# Reading a Helix Against a C2 Domain

The target is a C2 domain-containing protein from Pentapetalae, and the binder is a 75-residue minibinder. Every structure here, and every statement about binding, comes from computation and not from experiment.

Target sequence: MAIGTLEVKLVNAKGLGGTDFLGGIDPYVLIQYKGQEHKSGVARNEGGSPVWNEKFTFRAEYPGSGDDFKIILKILDHDTFSADDFIGQTSIYVKDLLALGAENGMSELRPQKYSVVGDNLNYTGEILVGLTFTRKETEYDREEVGGWKQSEY

Starting binder, the first running best: QDYEKIKDELYDFLLMLNDVRTKYAFGDKEAIEKIRSSFKEKFAELQQIAQDNPVIIQILMRAREMFKQELEKLQ

Predicted complex (target, then binder):
Amino acid sequence: MAIGTLEVKLVNAKGLGGTDFLGGIDPYVLIQYKGQEHKSGVARNEGGSPVWNEKFTFRAEYPGSGDDFKIILKILDHDTFSADDFIGQTSIYVKDLLALGAENGMSELRPQKYSVVGDNLNYTGEILVGLTFTRKETEYDREEVGGWKQSEY
Amino acid sequence: QDYEKIKDELYDFLLMLNDVRTKYAFGDKEAIEKIRSSFKEKFAELQQIAQDNPVIIQILMRAREMFKQELEKLQ
């Protein structure tokens, strides 16, 4: 079993909301993985072509338990005076990324476009996301080689 | 009830195409045919549930067309 850090680079999106949302959305993204969640900043005054350039980290394990190796990105329109509207969602399967990084110490998928699907089964834009998994070293020189920690106290 | 369940299941299948892109990039060259077969089976199941309901049939036909279009982009 390998344990490490899954980094999600949220770069930008294009075509969110299609032509129905021209100039009227302030999108942000909720990113979920294995019960963990992060929220991006709100991209104000950028319409359906927001730029975030934010990175988020998740704790990840391989092979771990279960088959649930899916990052979920939910895209919402922030509204100051009303409830935020759901624009759409995408998901990214990371099992193979984690497997490769568990073997090699690190693995990467350079930013790629992922289709966004809305509530009406419509494709509504693309989101550009990069992924990196870095395996945590299992050999801790200080803690394992430098002697037993409890003997120091 | 049937409408919401069918819509949710179709939504999940449309999202699975992003998963296929990742699997294909990492060497699962059969990922495209696996998802095509899985969709065909799920579509047939949902079509039986839909029977002659024209609203549900319309949703199924739209989802199948969108699935075919997006799947072709991966090839």
């Amino acid at each position: 079993m390998a344990i490490g850090t899954l980094e999600v680079k949220l770069v930008n999106a294009k075509g969110l909301g299609g032509t129905d949302f021209l100039g009227g959305i302030d999108p942000y993204v909720l990113i979920q993985y294995k019960g963990q969640e992060h929220k991006s900043g709100v991209a104000r005054n950028e319409g359906g072509s927001p730029v975030w350039n934010e990175k988020f980290t998740f704790r990840a394990e391989y092979p771990g338990s279960g088959d649930d190796f899916k990052i979920i990105l939910k895209i919402l329109d922030h509204d100051t005076f009303s409830a935020d509207d759901f624009i759409g969602q995408t998901s990214i399967y990371v099992k193979d990324l984690l497997a490769l990084g568990a073997e090699n110490g690190m693995s990467e998928l350079r930013p790629q476009k992922y289709s966004v699907v809305g509530d009406n089964l419509n494709y509504t834009g693309e989101i550009l996301v990069g992924l990196t998994f870095t395996r945590k070293e299992t050999e801790y020189d200080r803690e394992e080689v430098g002697g037993w920690k409890q003997s120091e106290y | 009830q049937d409408y919401e369940k069918i819509k949710d299941e179709l939504y999940d299948f449309l999202l699975m195409l992003n998963d296929v892109r990742t699997k294909y990039a990492f060497g699962d060259k059969e990922a495209i045919e696996k998802i095509r077969s899985s969709f065909k089976e799920k579509f047939a199941e949902l079509q039986q549930i839909a029977q002659d309901n024209p609203v549900i049939i319309q949703i199924l036909m739209r989802a199948r067309e969108m699935f075919k279009q997006e799947l072709e982009k991966l090839q």

## Leucines facing Val117

The first candidate changes leucine 14 to lysine and leucine 15 to phenylalanine, both on the binder's helix 1. Together they may render the binder far less potent at binding the target than the running best, which stays as it was. In the running best, Leu14 packs against the target's Val117, while Leu15 only grazes Ser91. The model finds no trustworthy placement for the altered side chains, so their new contacts can't be read. One plausible reason is that lysine brings a charge to a spot where leucine met a greasy valine.

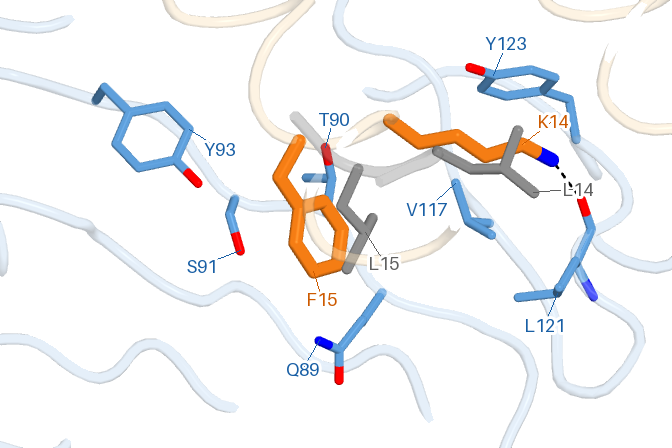
Leucine 14 to lysine and leucine 15 to phenylalanine, with old side chains in gray, new ones in orange and target residues, including Val117 and Ser91, in blue. In every panel, a dashed line is a polar contact in that particular model; some don't hold up in repeat predictions, and the text doesn't count them.

The next candidate again has leucine 14 to lysine, now with methionine 66 to tyrosine on helix 3. Per the model, the pair probably lowers affinity for the target by a large margin, and neither change is kept. Met66 starts out resting on the target's Tyr123, across the interface from Leu14 and Val117. Once more the predicted pose is too uncertain to show what replaces those contacts. The charge at position 14 is again a reasonable suspect, but the tyrosine can't be cleared.

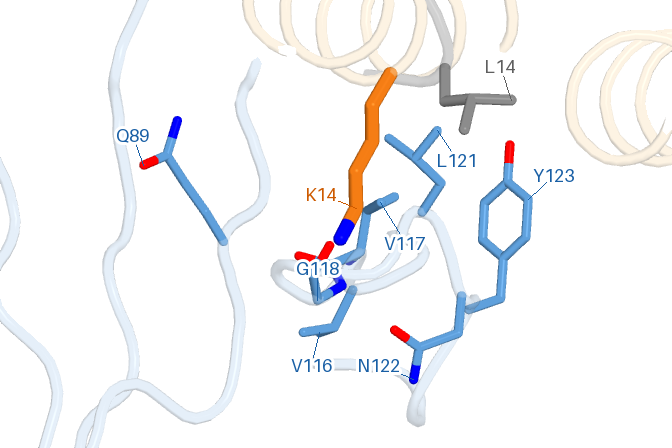
Leucine 14 to lysine, laid onto the running best's pose, near the target's Val117, Leu121 and Tyr123.

## Asn18 between Thr90 and Tyr114

This candidate changes asparagine 18 to leucine on helix 1 and glutamate 70 to alanine on helix 3. According to the prediction, the double variant binds the target far worse than the running best, so both changes are dropped. Asn18 hydrogen-bonds to the target's Thr90 and packs against Tyr114. Glu70 makes only slight contact with Ser115 and Tyr123. Leucine can't form the side-chain hydrogen bond that asparagine offers, which may be part of the cost. The new pose is too unsure to confirm it.

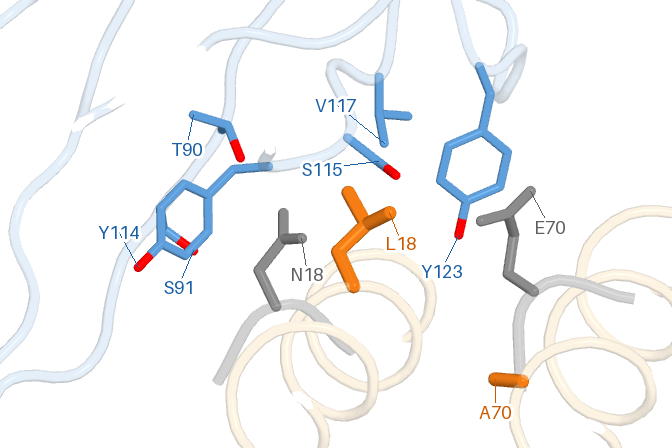
Asparagine 18 to leucine and glutamate 70 to alanine, laid onto the running best's pose, near the target's Thr90, Tyr114, Ser115 and Tyr123.

Next come leucine 14 to glutamate and asparagine 18 to arginine, one turn apart on helix 1. Here is a binder carrying both, which is predicted to underperform the running best by a wide margin in binding the target. The running best is unchanged. At stake are Leu14's packing on the target's Val117 and Asn18's hydrogen bond to Thr90. The modelled placement is unreliable, so what the new side chains do is unknown. Both bring charge, and position 14 has now fared badly with either sign, which fits a preference for a nonpolar side chain there.

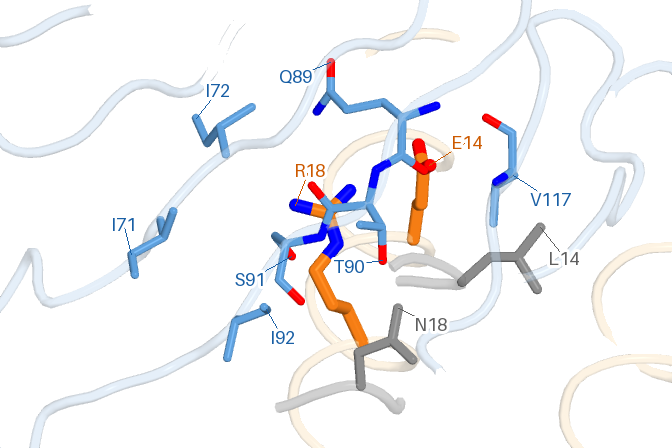
Leucine 14 to glutamate and asparagine 18 to arginine, laid onto the running best's pose, near the target's Thr90, Ser91 and Val117.

Another candidate pairs lysine 7 to arginine with asparagine 18 to phenylalanine, both on helix 1. The two may render the binder far less potent at binding the target than the running best, which is retained. Lys7 hydrogen-bonds to the backbone of the target's Asp119 and packs on Leu121, and arginine keeps the same positive charge. Phenylalanine is the more drastic swap: it is bulkier than asparagine and can't hydrogen-bond to Thr90 through its side chain. That makes it the likelier problem, though no dependable pose settles the matter.

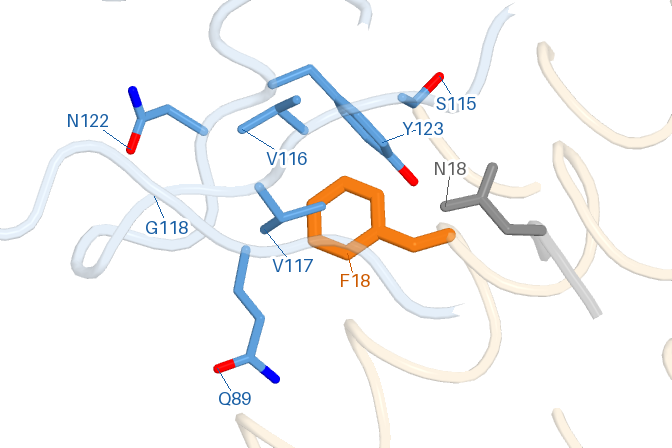
Asparagine 18 to phenylalanine, laid onto the running best's pose, near the target's Gln89, Ser115 and Val117.

## Positive charges at positions 7 and 21

Lysine 7 to arginine returns, this time with arginine 21 to lysine, further along helix 1. Per the model, the pair probably boosts affinity for the target by a large margin. Both changes are carried forward, and this binder becomes the running best.

Arg7 keeps the hydrogen bond to the backbone of the target's Asp119 and the packing on Leu121, and adds a salt bridge with Asp119. Lys21 keeps its predecessor's hydrogen bond to the backbone of Lys113 and now packs on Tyr114. Elsewhere, Leu17 gains packing on Tyr123 and Asn18 on Ser115, while Met66 loses Tyr123 and Glu70 ends up near the like-charged Glu126. The new salt bridge may account for part of the gain, but the changes came together and can't be ranked. The result does show that arginine 7 is compatible with a strong prediction.

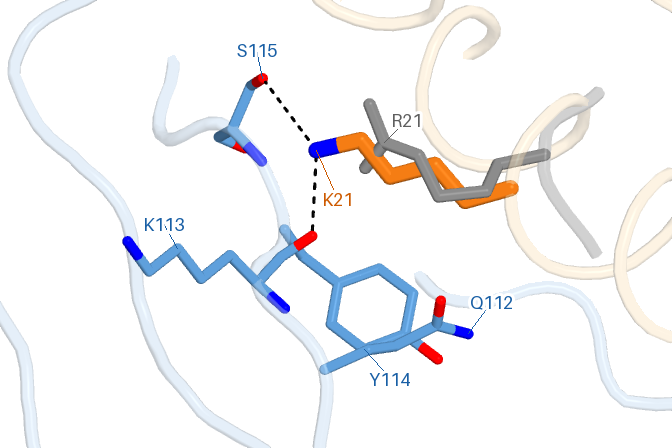
Arginine 21 to lysine, near the target's Lys113 and Tyr114.

## Asp19 beside Lys70

This candidate changes glutamate 4 to lysine and aspartate 19 to glutamate, both on helix 1. According to the prediction, the double variant binds the target far worse than the running best, so neither change is kept. Asp19 had a salt bridge with the target's Lys70 and packed on Tyr93. Glu19 still packs on both, and on Ser91, to which it also hydrogen-bonds, but the salt bridge is gone. Position 4 has no steady target contact before or after. Asn18 regains its hydrogen bond to Thr90, while Leu17 loses Tyr123. These mixed shifts don't explain so large a drop.

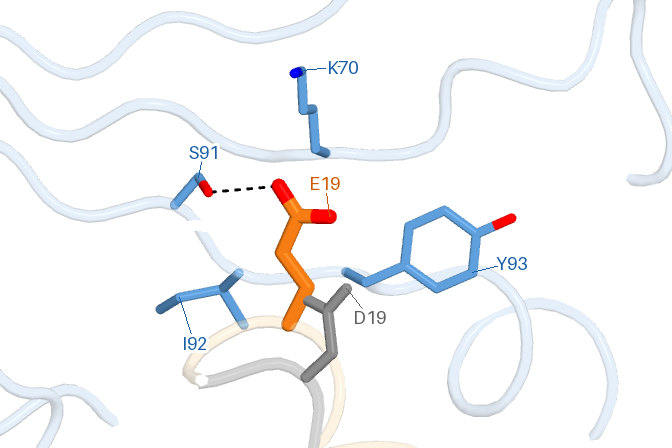
Aspartate 19 to glutamate, near the target's Lys70, Ser91 and Tyr93.

## Leu15, Leu17 and the Tyr123 side

Now leucine 17 becomes phenylalanine and glutamate 70 becomes methionine. Here is the binder carrying both, which is predicted to fall far short of the running best in binding the target. The running best stands. Leu17 packs on the target's Tyr123. Glu70 hydrogen-bonds to Ser115 and packs on Ser115 and Tyr123, despite sitting near the like-charged Glu126. Methionine removes that repulsion, but it also can't replace the hydrogen bond, a possible reason for the loss. The model gives no reliable view of either new side chain.

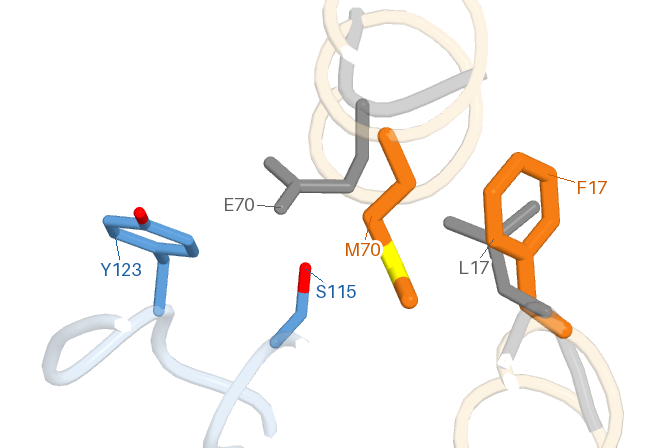
Leucine 17 to phenylalanine and glutamate 70 to methionine, near the target's Ser115 and Tyr123.

The following candidate combines leucine 15 to phenylalanine with glutamate 70 to arginine. Together they may render the binder far less potent at binding the target than the running best, and both are set aside. This time the contacts are readable. Phe15 keeps Leu15's packing on the target's Gln89, Thr90 and Val117 and adds Ser91. Arg70 keeps the hydrogen bond to Ser115 and the packing on Tyr123. Nearby, however, Leu14 loses its packing on Val117 and Leu121. The larger ring at position 15 may have disturbed its neighbor, although a new salt bridge from Asp12 to Lys70 points the other way.

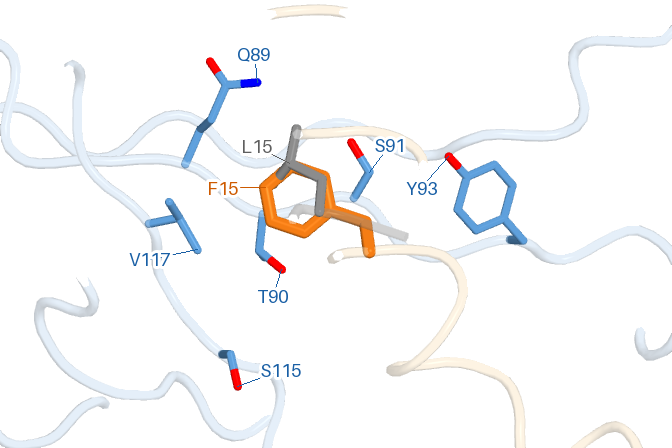
Leucine 15 to phenylalanine, near the target's Gln89, Thr90, Ser91 and Val117.

Next, leucine 15 changes to methionine and asparagine 18 to arginine. Per the model, this pair probably lowers affinity for the target by a large margin, leaving the running best in place. Leu15 packs on the target's Gln89, Thr90 and Val117. Asn18 packs on Tyr114 and Ser115 and hydrogen-bonds to the backbone of Ser115. Methionine is a mild substitution, whereas arginine is much larger than asparagine and charged, so position 18 looks the more likely source of trouble. With no firm pose, that remains a guess.

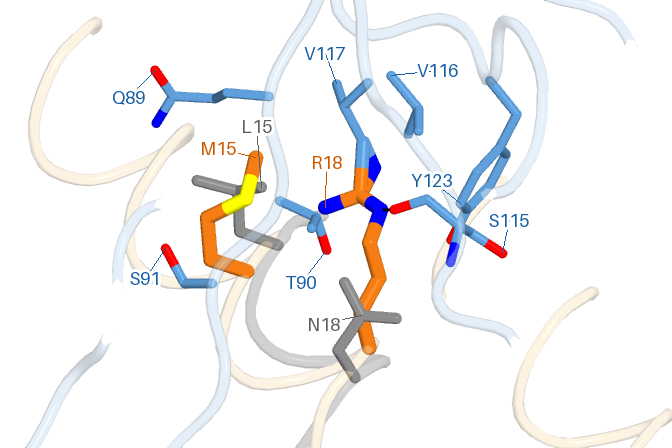
Leucine 15 to methionine and asparagine 18 to arginine, near the target's Gln89, Thr90, Ser115 and Val117.

Leucine 17 to phenylalanine comes back, paired with phenylalanine 67 to tyrosine on helix 3. According to the prediction, the double variant binds the target worse than the running best, a plain loss but not a huge one. Neither change is adopted. Leu17's packing on the target's Tyr123 disappears, and Phe17 finds no steady contact of its own. Phe67 only brushed Tyr123, and Tyr67 doesn't hold it either. Asn18 gains hydrogen bonds to Thr90 and the backbone of Ser91, but Asp19 loses its salt bridge with Lys70. The bulkier ring at position 17 may simply fit less well beside Tyr123.

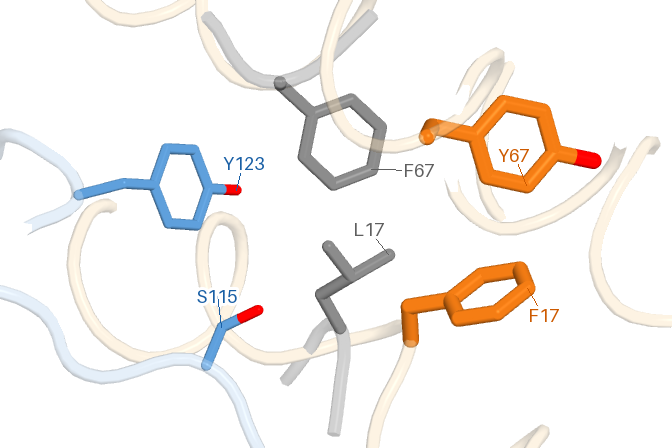
Leucine 17 to phenylalanine and phenylalanine 67 to tyrosine, near the target's Ser115 and Tyr123.

## From Lys70 to Asp96

Aspartate 19 to glutamate is tried again, with serine 38 to lysine on helix 2. Here is a binder with both changes, predicted to underperform the running best by a wide margin in binding the target. They are not carried forward. Glu19 keeps the salt bridge with the target's Lys70 and the packing on Tyr93, and gains a hydrogen bond to Ser91. Position 38 has no steady target contact either way. The visible losses are at Tyr123, where Leu14 gives up a backbone hydrogen bond and packing, and Leu17 its packing. Why the changes would cause this isn't clear from the contacts.

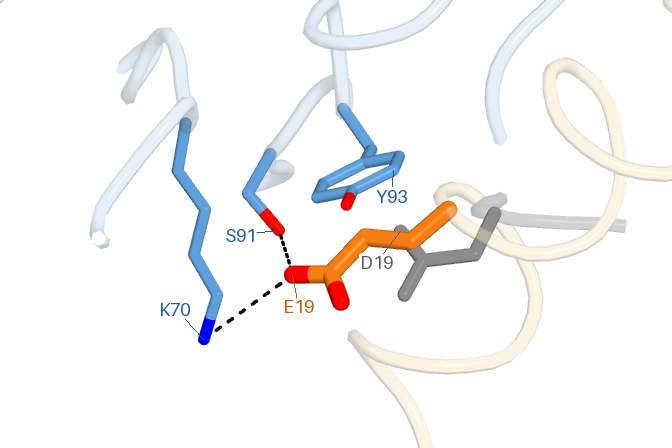
Aspartate 19 to glutamate, near the target's Lys70, Ser91 and Tyr93.

This candidate joins aspartate 19 to glutamate with phenylalanine 26 to methionine, in the loop after helix 1. The pair may render the binder less potent at binding the target than the running best, by a plain margin, and the running best is kept. Met26 still packs on all four of Phe26's target partners: Asp96, Leu97, Leu100 and Leu109. Glu19 keeps Tyr93 but loses the salt bridge with Lys70. Lys23 gains one with Asp96. Methionine is nonpolar but lacks phenylalanine's aromatic ring, so it may fill this greasy pocket less well.

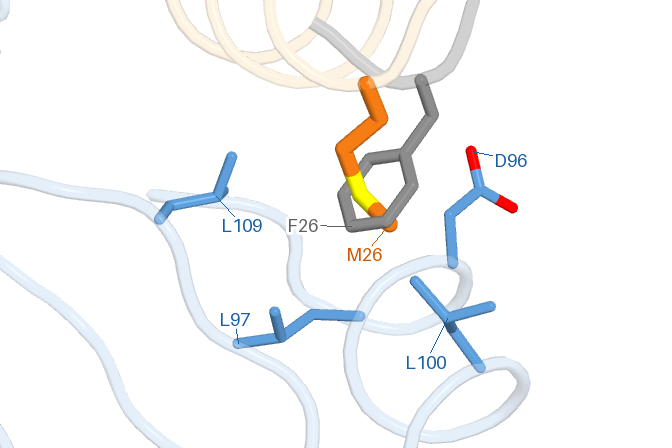
Phenylalanine 26 to methionine, near the target's Asp96, Leu97, Leu100 and Leu109.

Now lysine 23 becomes arginine on helix 1, and isoleucine 35 becomes leucine on helix 2. Per the model, the two probably boost affinity for the target, a plain improvement. Both are carried forward into a new running best.

Lys23 packed only on the target's Tyr93. Arg23 packs on Tyr93 and Asp96 and forms a salt bridge with Asp96. Position 35 has no steady target contact before or after. Tyr11 gains a hydrogen bond to the backbone of Gln89, and Asn18 one to Thr90, while Asp19 loses its salt bridge with Lys70. The opposite charges of Arg23 and Asp96 offer a sensible reason for the gain, though the leucine's share is unknown.

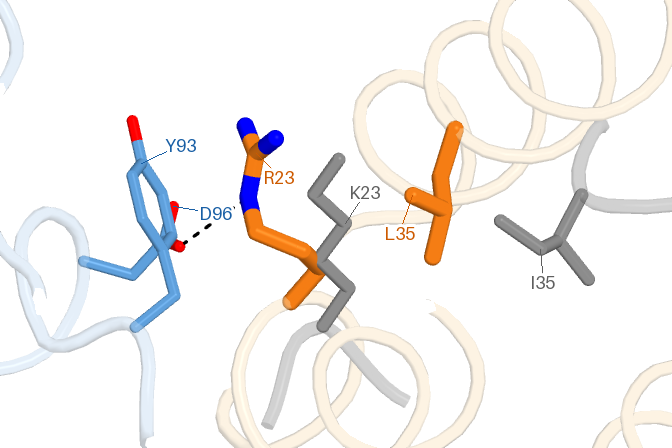
Lysine 23 to arginine and isoleucine 35 to leucine, near the target's Tyr93 and Asp96.

## Position 19 and helix 3

Aspartate 19 to glutamate now meets lysine 73 to glutamate on helix 3. According to the prediction, this variant binds the target far worse than the running best, which remains unchanged. In the new running best, Asp19 barely reaches the target's Lys70 and Tyr93. Glu19 packs on both and makes a salt bridge with Lys70, an apparent local gain. Position 73 has no steady target contact in either design, and the only listed loss is Ala25's packing on Leu109. The contacts leave the size of the drop unexplained.

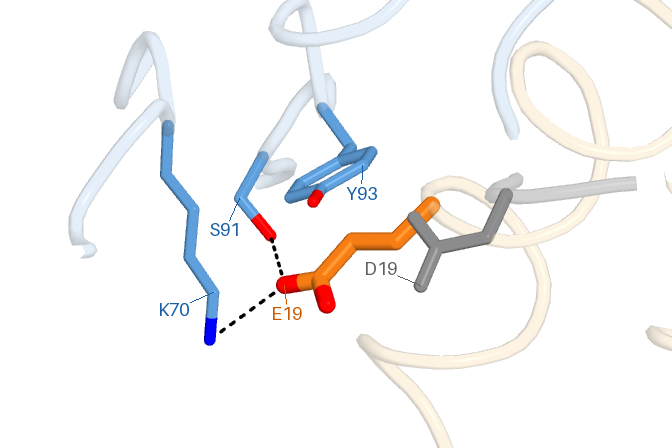
Aspartate 19 to glutamate, near the target's Lys70, Ser91 and Tyr93.

The same change at position 19 is next paired with arginine 62 to asparagine on helix 3. Here is the binder carrying both, which is predicted to do far worse than the running best in binding the target. Both changes are discarded. Arg62 packed on the target's Tyr123, while Asn62 instead hydrogen-bonds to the backbone of Asn120. Glu19 packs on Tyr93 only. Arg7 loses both its hydrogen bond and its salt bridge to Asp119, which may be where much of the predicted loss arises.

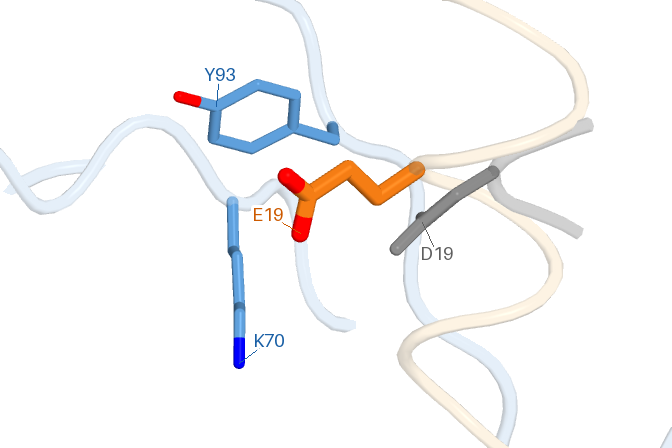
Aspartate 19 to glutamate, near the target's Lys70 and Tyr93.

## Tyr11 and the stretch from Val117 to Leu121

This candidate changes tyrosine 11 to histidine and aspartate 19 to tyrosine, both on helix 1. They may render the binder far less potent at binding the target than the running best, which is retained. Tyr11 hydrogen-bonds to the backbone of the target's Gln89 and Val117 and packs on Gln89, Val117, Gly118 and Leu121. His11 keeps Val117 and Leu121, hydrogen-bonds to the backbone of Gly118, and loses Gln89. Tyr19 packs on Tyr93. Arg7 again lets go of Asp119. Histidine's smaller ring may cover less of this surface.

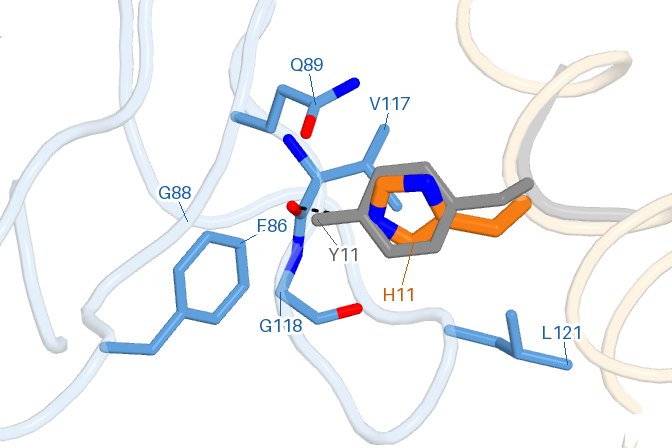
Tyrosine 11 to histidine, near the target's Gln89, Val117, Gly118 and Leu121.

Tyrosine 11 to histidine appears again, with arginine 7 to aspartate one turn earlier. Per the model, the pair probably lowers affinity for the target by a large margin, and the running best holds. Arg7 supplies a hydrogen bond to the backbone of the target's Asp119, a salt bridge with its side chain, and packing on Leu121. Aspartate would set a negative charge against another negative charge, a likely source of repulsion. The predicted pose is too uncertain to show where either new side chain goes.

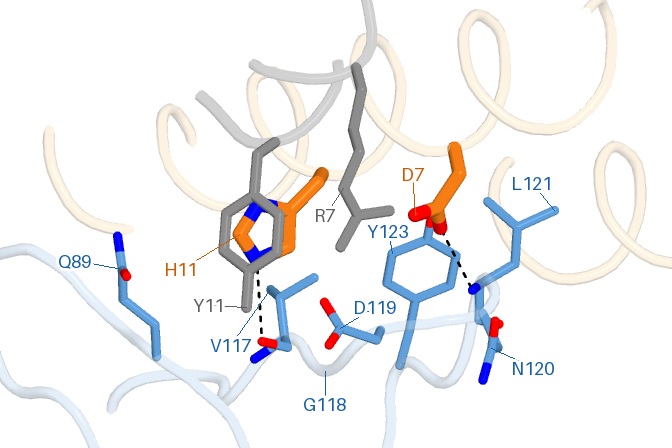
Tyrosine 11 to histidine and arginine 7 to aspartate, near the target's Val117, Asp119 and Leu121.

## The finished binder

The overall best carries four changes from the start: lysine 7 to arginine, arginine 21 to lysine, lysine 23 to arginine and isoleucine 35 to leucine. It is predicted to bind far better than the starting design.

Final binder sequence: QDYEKIRDELYDFLLMLNDVKTRYAFGDKEAIEKLRSSFKEKFAELQQIAQDNPVIIQILMRAREMFKQELEKLQ

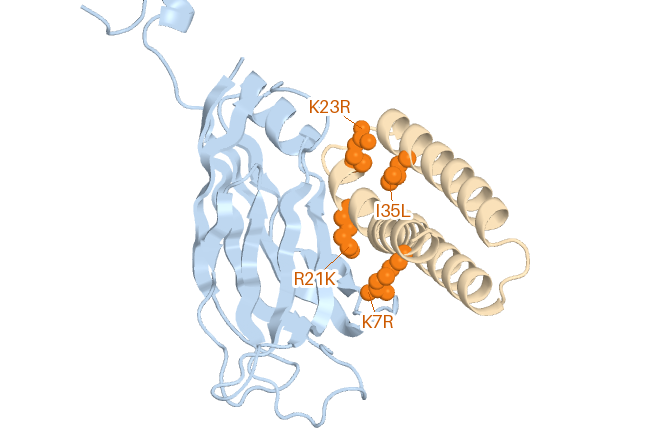
The whole final complex, with the target in pale blue, the binder in pale orange and the side chains that differ from the start as orange spheres.

## What this target wants from a binder

The predictions favor a helix 1 that carries most of the interface, with charge at its edges and nonpolar side chains between. Position 7 suits arginine, which can pair with the target's Asp119; an acid there is best avoided. Position 23 also suits arginine, facing Asp96, and lysine at 21 works well beside Lys113 and Tyr114.

Position 14 calls for a nonpolar side chain such as leucine against Val117, since lysine and glutamate both appear only in losing pairs. Leucine also looks the safest choice at 15 and 17, where the larger phenylalanine never helped. Position 11 favors tyrosine over histidine, and position 26 an aromatic phenylalanine among Leu97, Leu100 and Leu109.

Position 18 favors small, polar asparagine; leucine, phenylalanine and arginine all came with large predicted losses. At 19, aspartate is preferred: glutamate lost with five different partners, even when it kept the salt bridge with Lys70, for reasons the contacts don't reveal. On helix 3, Arg62 and Met66 support the contact with Tyr123, and glutamate 70 is best left alone.

Nearly all of these lessons come from paired changes, so the blame at any single position remains tentative. Only testing the changes one at a time, and then at the bench, would settle it.